Substitutions in a nanobody against a Thiodiazotropha GST-domain protein

A phenylalanine in a loop presents its aromatic ring at the site studied here, on a GST N-terminal domain-containing protein from Thiodiazotropha. The binder is a nanobody that meets this target through its CDR1 and CDR3 loops. All structures and changes in binding are computed, and none has been checked by experiment.

Target sequence: MMLHWLTSLISKPLRRDPARQRQVDQQTSRLALYHFPICPYCIKVNRVIRKLNLKIEQRNAASDSNWADELQQFGGKLQTPCLKIQQQDGDRWLYESDDIIRYLRQNFATPEDLAKDPST

Starting nanobody: DVQLVESGGGLVQPGGSLRLSCAASGRNFSIYAMGWFRQAPGKEREFVVAIDSDGSTKDAVSLEGRFTISRDNAKNTVYLQINSLRPEDTAVYYCASLIRVRSGDSFADYKSAYWGQGTLVTVSS

Modelled complex:
């Protein structure tokens, strides 16, 4: 009964070489996730963020009208989850949980990231 | 934060009409989808009708169009017009703010973010 729940909770986050983790943390400081806590798709994204050991700012668009305003005005629609990716030429607004997860894996589960977590 | 306060409930006769109001506090009410729900005694809360920020509406098919939602963004208020009231419409009516959680044209593509405390509608036979 509780075994599935327990195995989900004890999954280890990715461990990286410290220099790579600092580089990742610097990159993820340019990211923000627009979400709200009970949204199932937001929970799915945050589960991946935790698994990949990422530090990403959380902006609750349900509780803070300023984040909802930003999402509508600059992202183009009031829909969560949405990942804001700060870039030199402006911001990218990435919607849909599966596309966000794909982005996170492509950028932060690279061979360099995976090679530094060989032990159990 | 968004706070929602329903009003306009009361005792009405079958066949009558009633207009419920939902006053929203907070900025930018106009960007949220809004919905009405109801809960009869001993039953689970059920969806009645919703209105998106663009004014498009969705209603529960079983209600036969007797429930009409509208919004007044200048007053930060959502309305529920209930016509041809029946005893089975007796319930606590709740207003909720909704946020889209995936692409689609279904009520299932929204989740409630804030709820009001409810207003009681009683239809006496």
């Amino acid at each position: 009964m509780m075994l599935h729940w327990l195995t989900s909770l004890i999954s280890k986050p990715l461990r990286r070489d410290p220099a790579r983790q600092r580089q990742v943390d610097q990159q993820t400081s340019r990211l923000a996730l627009y979400h709200f806590p009970i949204c199932p798709y937001c929970i799915k994204v945050n589960r991946v963020i935790r698994k990949l050991n990422l530090k990403i700012e959380q902006r609750n668009a349900a509780s803070d009208s300023n984040w909802a305003d930003e999402l509508q005005q600059f992202g183009g629609k009031l829909q969560t989850p949405c990942l804001k990716i700060q870039q030199q030429d402006g911001d990218r607004w990435l919607y849909e949980s599966d596309d966000i997860i794909r982005y996170l894996r492509q950028n932060f589960a690279t061979p360099e990231d995976l090679a530094k977590d060989p032990s159990t | 934060d968004v706070q929602l306060v329903e009003s306009g409930g009361g005792l009405v006769q079958p066949g009558g009409s009633l207009r419920l109001s939902c006053a929203a506090s907070g900025r930018n009410f106009s960007i949220y989808a809004m919905g009405w729900f109801r809960q009869a005694p001993g039953k689970e809360r059920e969806f009645v009708v919703a209105i998106d920020s663009d004014g498009s509406t969705k209603d529960a098919v079983s209600l036969e169009g007797r429930f009409t939602i509208s919004r007044d963004n200048a007053k930060n208020t959502v309305y529920l017009q209930i016509n041809s009231l029946r005893p089975e419409d007796t319930a606590v009516y709740y207003c909720a703010s909704l946020i889209r959680v995936r692409s689609g044209d279904s009520f299932a593509d929204y989740k409630s973010a804030y709820w009001g405390q409810g207003t009681l509608v009683t239809v006496s036979s």

Numbering runs sequentially along each chain and follows no antibody scheme. Every substitution is in the nanobody, and each variant is built on and compared with the baseline, the best design so far.

1. Problem: R100 in CDR3 lies against target Q79, and its backbone hydrogen-bonds to that of target T80. What does R100E do? Solution: Predicted affinity is far lower, and the starting design remains the baseline. The variant cannot be placed reliably on the target. Glutamate has the same backbone groups, so the loss probably comes from shortening the side chain, reversing its charge, or both.

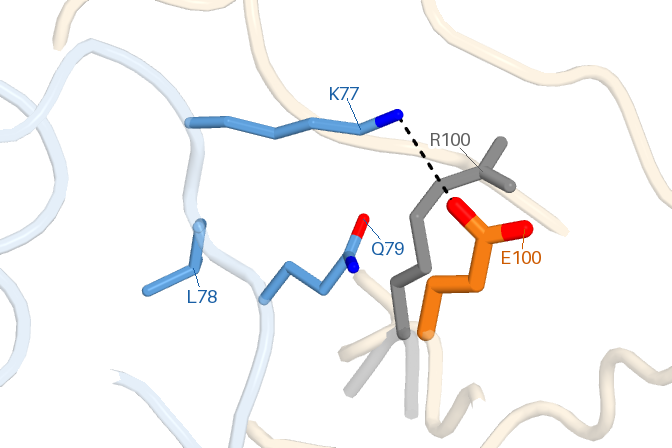
R100E near target K77, L78 and Q79, with the old side chain in gray, the new one in orange and target residues in blue. Only one of the repeated predictions is pictured each time, with dashes for its possible hydrogen bonds; the text goes by what most predictions agree on, which may be fewer bonds.

2. Problem: S103 in CDR3 makes a hydrogen bond to target E96. How does S103T fare? Solution: It is predicted to strengthen binding and joins the baseline. T103 keeps the bond to E96 and adds one through its backbone, while binder Y114 loses its bond to the backbone of target A62. Threonine retains the hydroxyl, and its branching may steady the loop in a shape that suits the glutamate.

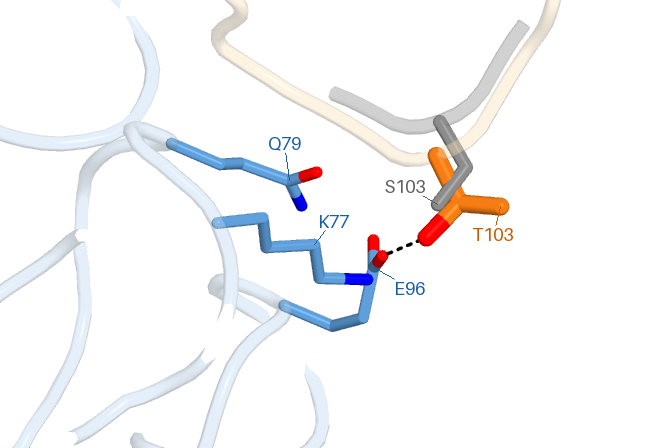
S103T with target K77, Q79 and E96.

3. Problem: In CDR3, I99 rests against target F36 and A62, while S112 only grazes target F36 and I38. What follows from I99L/S112G? Solution: The predicted effect is strongly negative, and neither substitution is kept. L99 retains its partners and also reaches target L78, and G112 stays marginal. Elsewhere, binder I31, K111 and Y114 lose contact with target D69, P40 and S63, respectively. Leucine may shift the fit, or glycine may loosen the loop, but this variant cannot separate the two.

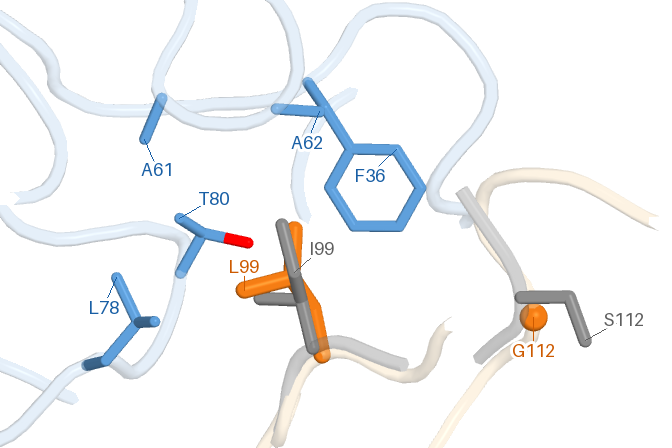
I99L/S112G with target F36, A61, A62, L78 and T80.

4. Problem: R100T puts a small, neutral residue where arginine contacts target Q79 and pairs with the T80 backbone. What is the result? Solution: Binding is predicted to weaken greatly, so R100 stays. No dependable model of the complex emerges. Since threonine is uncharged, the negative charge of glutamate is unlikely to be the whole explanation for R100E. Arginine itself seems to contribute.

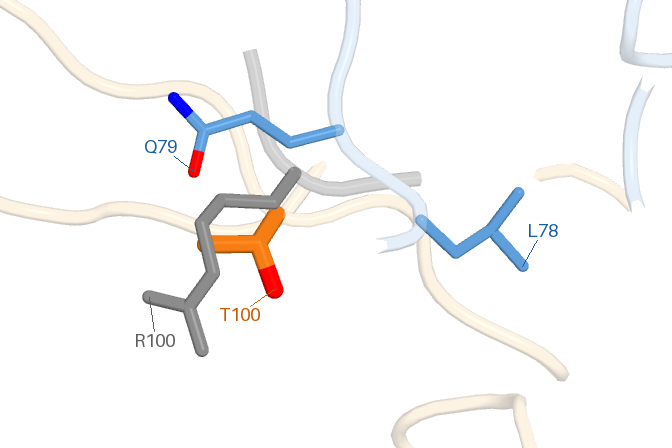
R100T beside target L78 and Q79.

5. Problem: I31 in CDR1 touches A68 and D69 in a target helix and L78 in a target loop. What happens with I31T? Solution: Predicted affinity is much lower, and the baseline stands. The variant's position on the target is uncertain. Threonine branches like isoleucine but is smaller and polar, so it probably fills the space between the nonpolar A68 and L78 poorly.

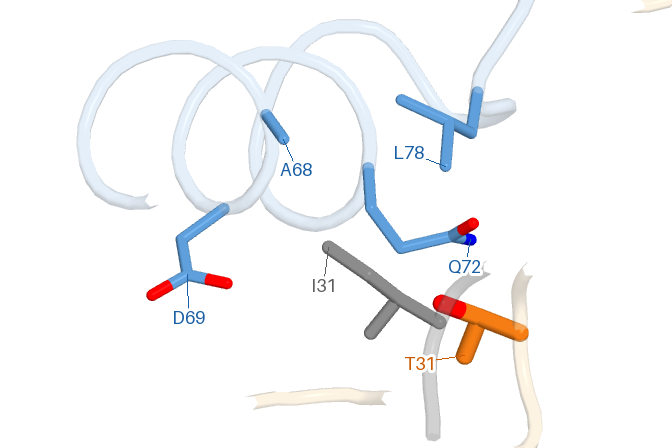
I31T with target A68, D69, Q72 and L78.

6. Problem: V101 in CDR3 sits among target F36, C39 and Y41. How does V101L affect binding? Solution: It is predicted to weaken binding sharply, and valine is retained. The model gives no trustworthy contacts for the variant. Both side chains are hydrophobic, which suggests that leucine is too long or branches in an unsuitable place for the space beside these aromatic rings.

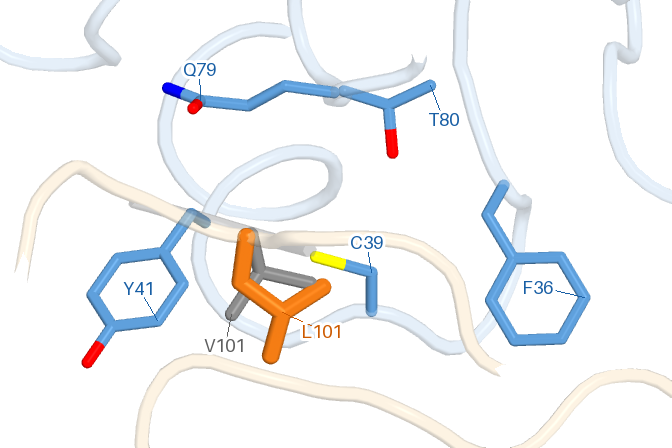
V101L with target F36, C39, Y41, Q79 and T80.

7. Problem: Y32 in CDR1 hydrogen-bonds to the backbone of target A61 and leans on target A68 and L78. What does Y32I bring? Solution: The predicted effect is negative and large, so Y32 remains. No clear binding arrangement is found. Isoleucine offers nonpolar surface but lacks the flat ring and hydroxyl that probably let tyrosine pack and hydrogen-bond at once.

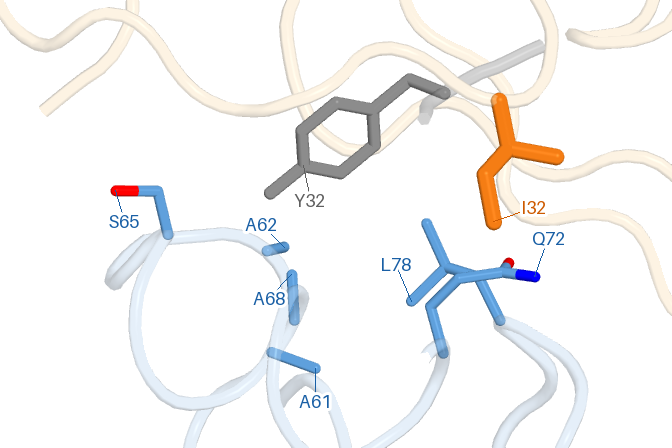
Y32I laid onto the baseline's pose, with target A61, A62, S65, A68, Q72 and L78.

8. Problem: K111 in CDR3 contacts target P40. What comes of K111A? Solution: Predicted affinity is higher, and this variant becomes the baseline. A111 lies against target F36. Binder R27 in CDR1 gains packing, a backbone hydrogen bond and a salt bridge with target D64, while binder Y114 loses contact with target S63. A methyl group may suit the phenylalanine better than a long, charged chain does, although the contacts do not explain why R27 responds.

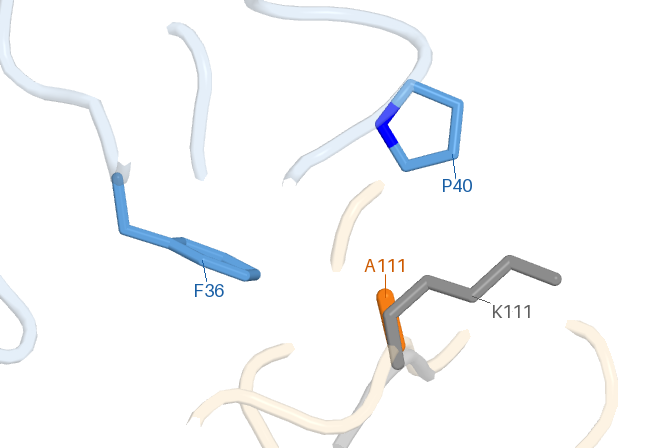
K111A beside target F36 and P40.

9. Problem: N28 in CDR1 only brushes target D69, and A113 in CDR3 touches target F36. How does N28S/A113F compare? Solution: The predicted effect is positive, and both substitutions are carried forward. S28 has no lasting contact with the target, whereas F113 meets both F36 and A62. Binder R27 gains hydrogen bonds to the backbone of target A62 and S63, giving up its backbone bond to D64, its bond to N66 and its contact with S65. Wider nonpolar coverage by the new ring is a plausible cause, but neither substitution is tested alone.

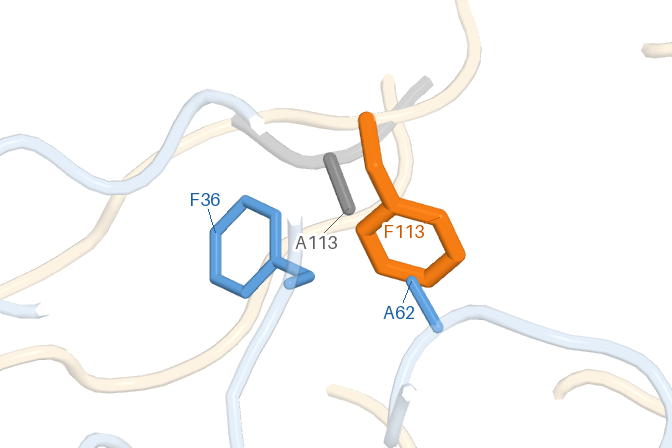
A113F beside target F36 and A62.

10. Problem: Binder R100 still lies along target Q79 and bonds to the T80 backbone. What does R100D do on this baseline? Solution: Predicted affinity is far lower, and the substitution is dropped. The complex cannot be modelled with confidence. Like glutamate and threonine, aspartate lacks arginine's reach and positive charge, either of which may matter here.

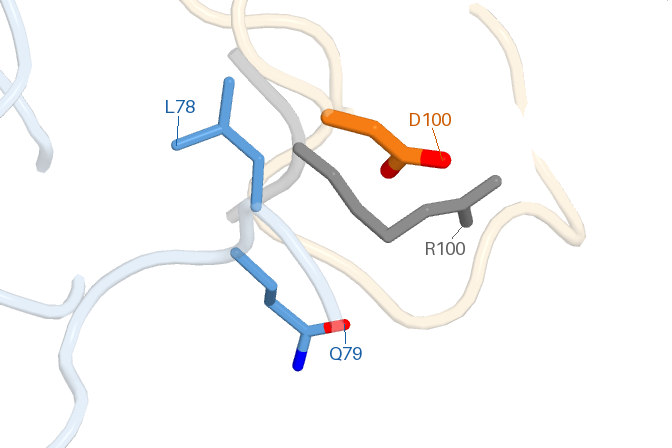
R100D laid onto the baseline's pose, with target L78 and Q79.

11. Problem: Y32K replaces the tyrosine that bonds to the target's A61 backbone and touches A68 and L78. How does lysine fare? Solution: It is predicted to weaken binding severely, leaving the baseline unchanged. The variant has no well-defined placement. Lysine can donate a hydrogen bond and isoleucine can make nonpolar contacts, yet neither replaces tyrosine, which suggests a need for both abilities on a rigid ring.

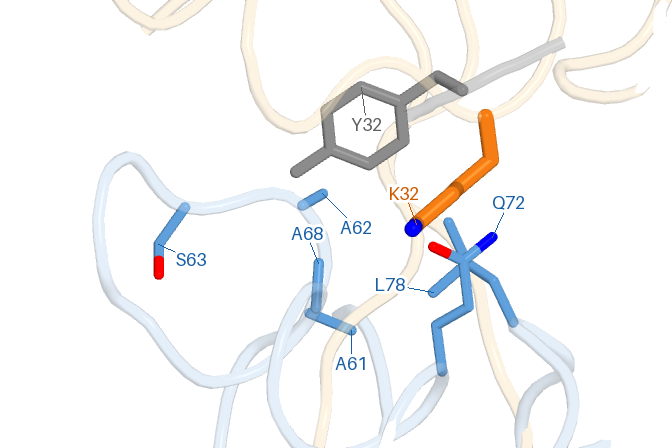
Y32K laid onto the baseline's pose, with target A61, A62, S63, A68, Q72 and L78.

12. Problem: Binder I99 spans target F36 and A62. What is the effect of I99V, which is one carbon smaller? Solution: The predicted effect is strongly negative, so isoleucine stays. V99 still touches F36 but no longer reaches A62. That extra carbon probably lets isoleucine fill the gap between these two target loops.

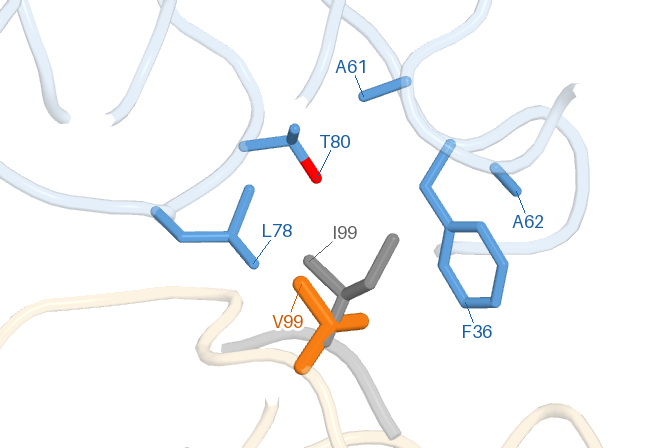
I99V with target F36, A61, A62, L78 and T80.

13. Problem: R100G removes the side chain of the residue that contacts target Q79 and pairs with the T80 backbone. What happens? Solution: Predicted affinity is much lower, and the baseline keeps R100. No reliable contacts can be assigned. Glycine could still form the backbone bond in principle, but without a side chain it may lose the support of Q79 and leave CDR3 too flexible.

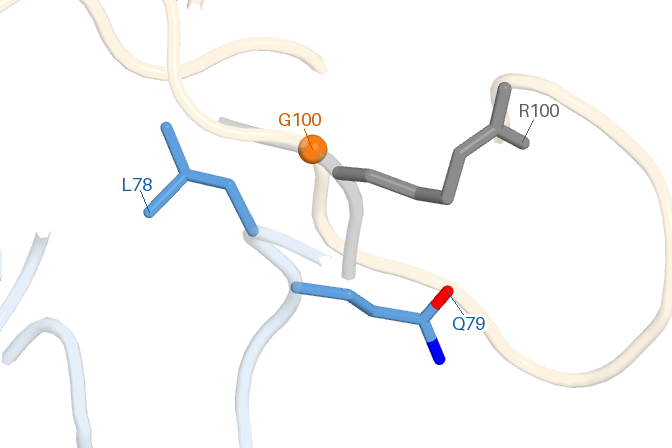
R100G beside target L78 and Q79.

14. Problem: I99P puts a cyclic residue where isoleucine meets target F36 and A62. How does binding respond? Solution: It is predicted to weaken greatly, and the variant is set aside. Its placement on the target is unresolved. Proline lacks isoleucine's reach, and it may also distort CDR3 by restricting the backbone and removing an amide hydrogen.

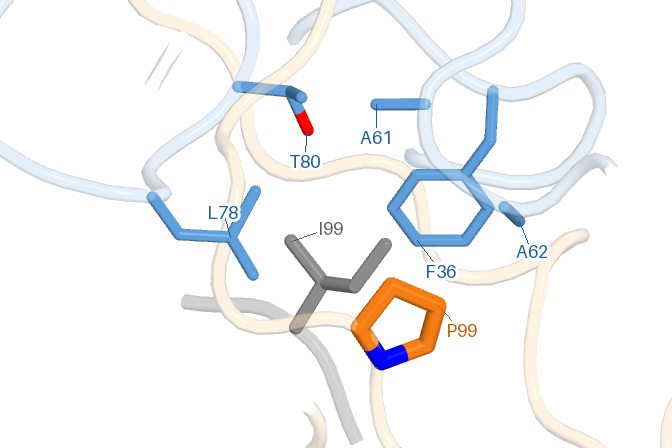
I99P laid onto the baseline's pose, with target F36, A61, A62, L78 and T80.

15. Problem: I99T keeps a branched side chain at the position touching target F36 and A62 and adds a hydroxyl. What results? Solution: The predicted effect is negative by a wide margin, so I99 is retained. The model settles on no convincing complex. Threonine is as short as valine and also polar, so it probably suits this nonpolar gap in neither size nor chemistry.

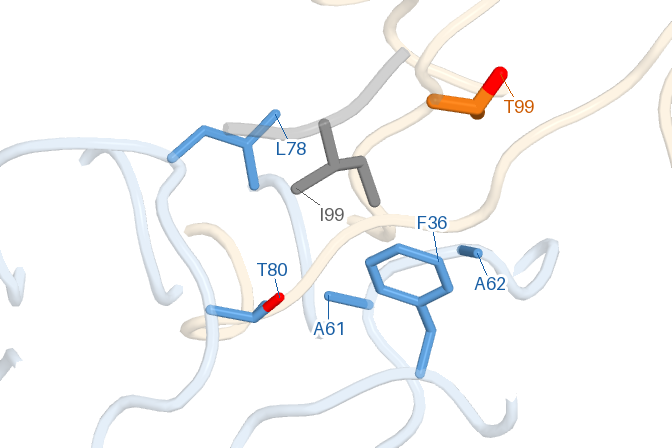
I99T with target F36, A61, A62, L78 and T80.

16. Problem: In this baseline, binder I31 contacts target A68, D69, Q72 and L78. What does I31L, an exchange of isomers, do? Solution: Predicted affinity is far lower, and the baseline holds. L31 keeps A68 and D69 but loses Q72 and L78, and binder R27 loses its hydrogen bonds to the backbone of target A62 and S63. Moving the branch point probably changes how CDR1 sits, so shape appears to matter as well as hydrophobicity.

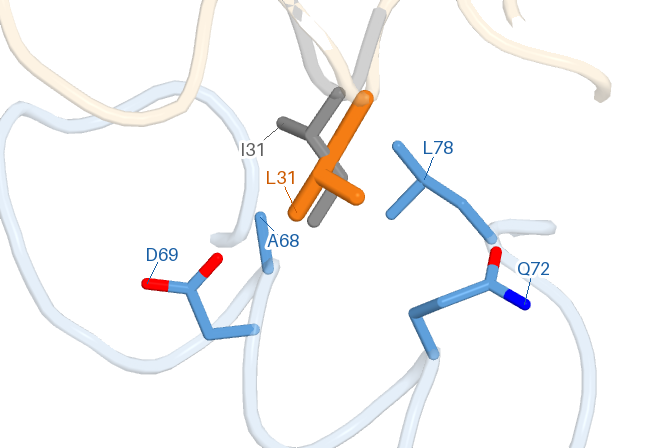
I31L with target A68, D69, Q72 and L78.

The best design overall is variant 9, which carries N28S/S103T/K111A/A113F. Its predicted affinity is far higher than that of the starting nanobody, and its interface is modelled with confidence.

Final nanobody: DVQLVESGGGLVQPGGSLRLSCAASGRSFSIYAMGWFRQAPGKEREFVVAIDSDGSTKDAVSLEGRFTISRDNAKNTVYLQINSLRPEDTAVYYCASLIRVRTGDSFADYASFYWGQGTLVTVSS

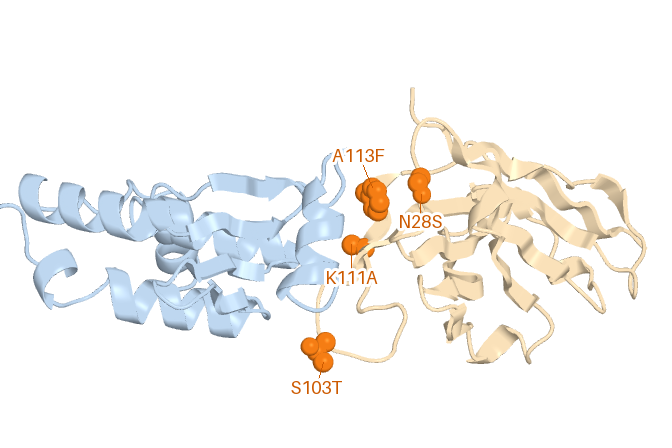
The whole final complex, with the target in pale blue, the binder in pale orange and the side chains that differ from the start as orange spheres.

Against this target, the predictions favor a CDR3 that surrounds target F36 with closely fitted nonpolar side chains. Isoleucine at binder position 99 bridges to target A62, valine at 101 also meets target C39 and Y41, and alanine is preferred to lysine at 111. Phenylalanine at 113 fits the same patch, though its predicted benefit is seen only together with N28S.

The favored polar contacts in CDR3 come from arginine at 100, lying along target Q79 with its backbone paired to T80, and threonine at 103, hydrogen-bonded to target E96. Binder R102 touches and hydrogen-bonds to target Y41, but no variant tests it. In CDR1, the predictions favor isoleucine at 31 and tyrosine at 32 against target A68 and L78, with the tyrosine also bonding to the A61 backbone. Binder R27, likewise untested, engages the target loop from A62 to D64.

The predictions argue against acidic or small residues at binder position 100, shorter or polar residues or proline at 99, threonine at 31, and loss of the tyrosine at 32. Even leucine is disfavored at 31 and 101, which suggests that this site selects hydrophobic side chains by their length and branching.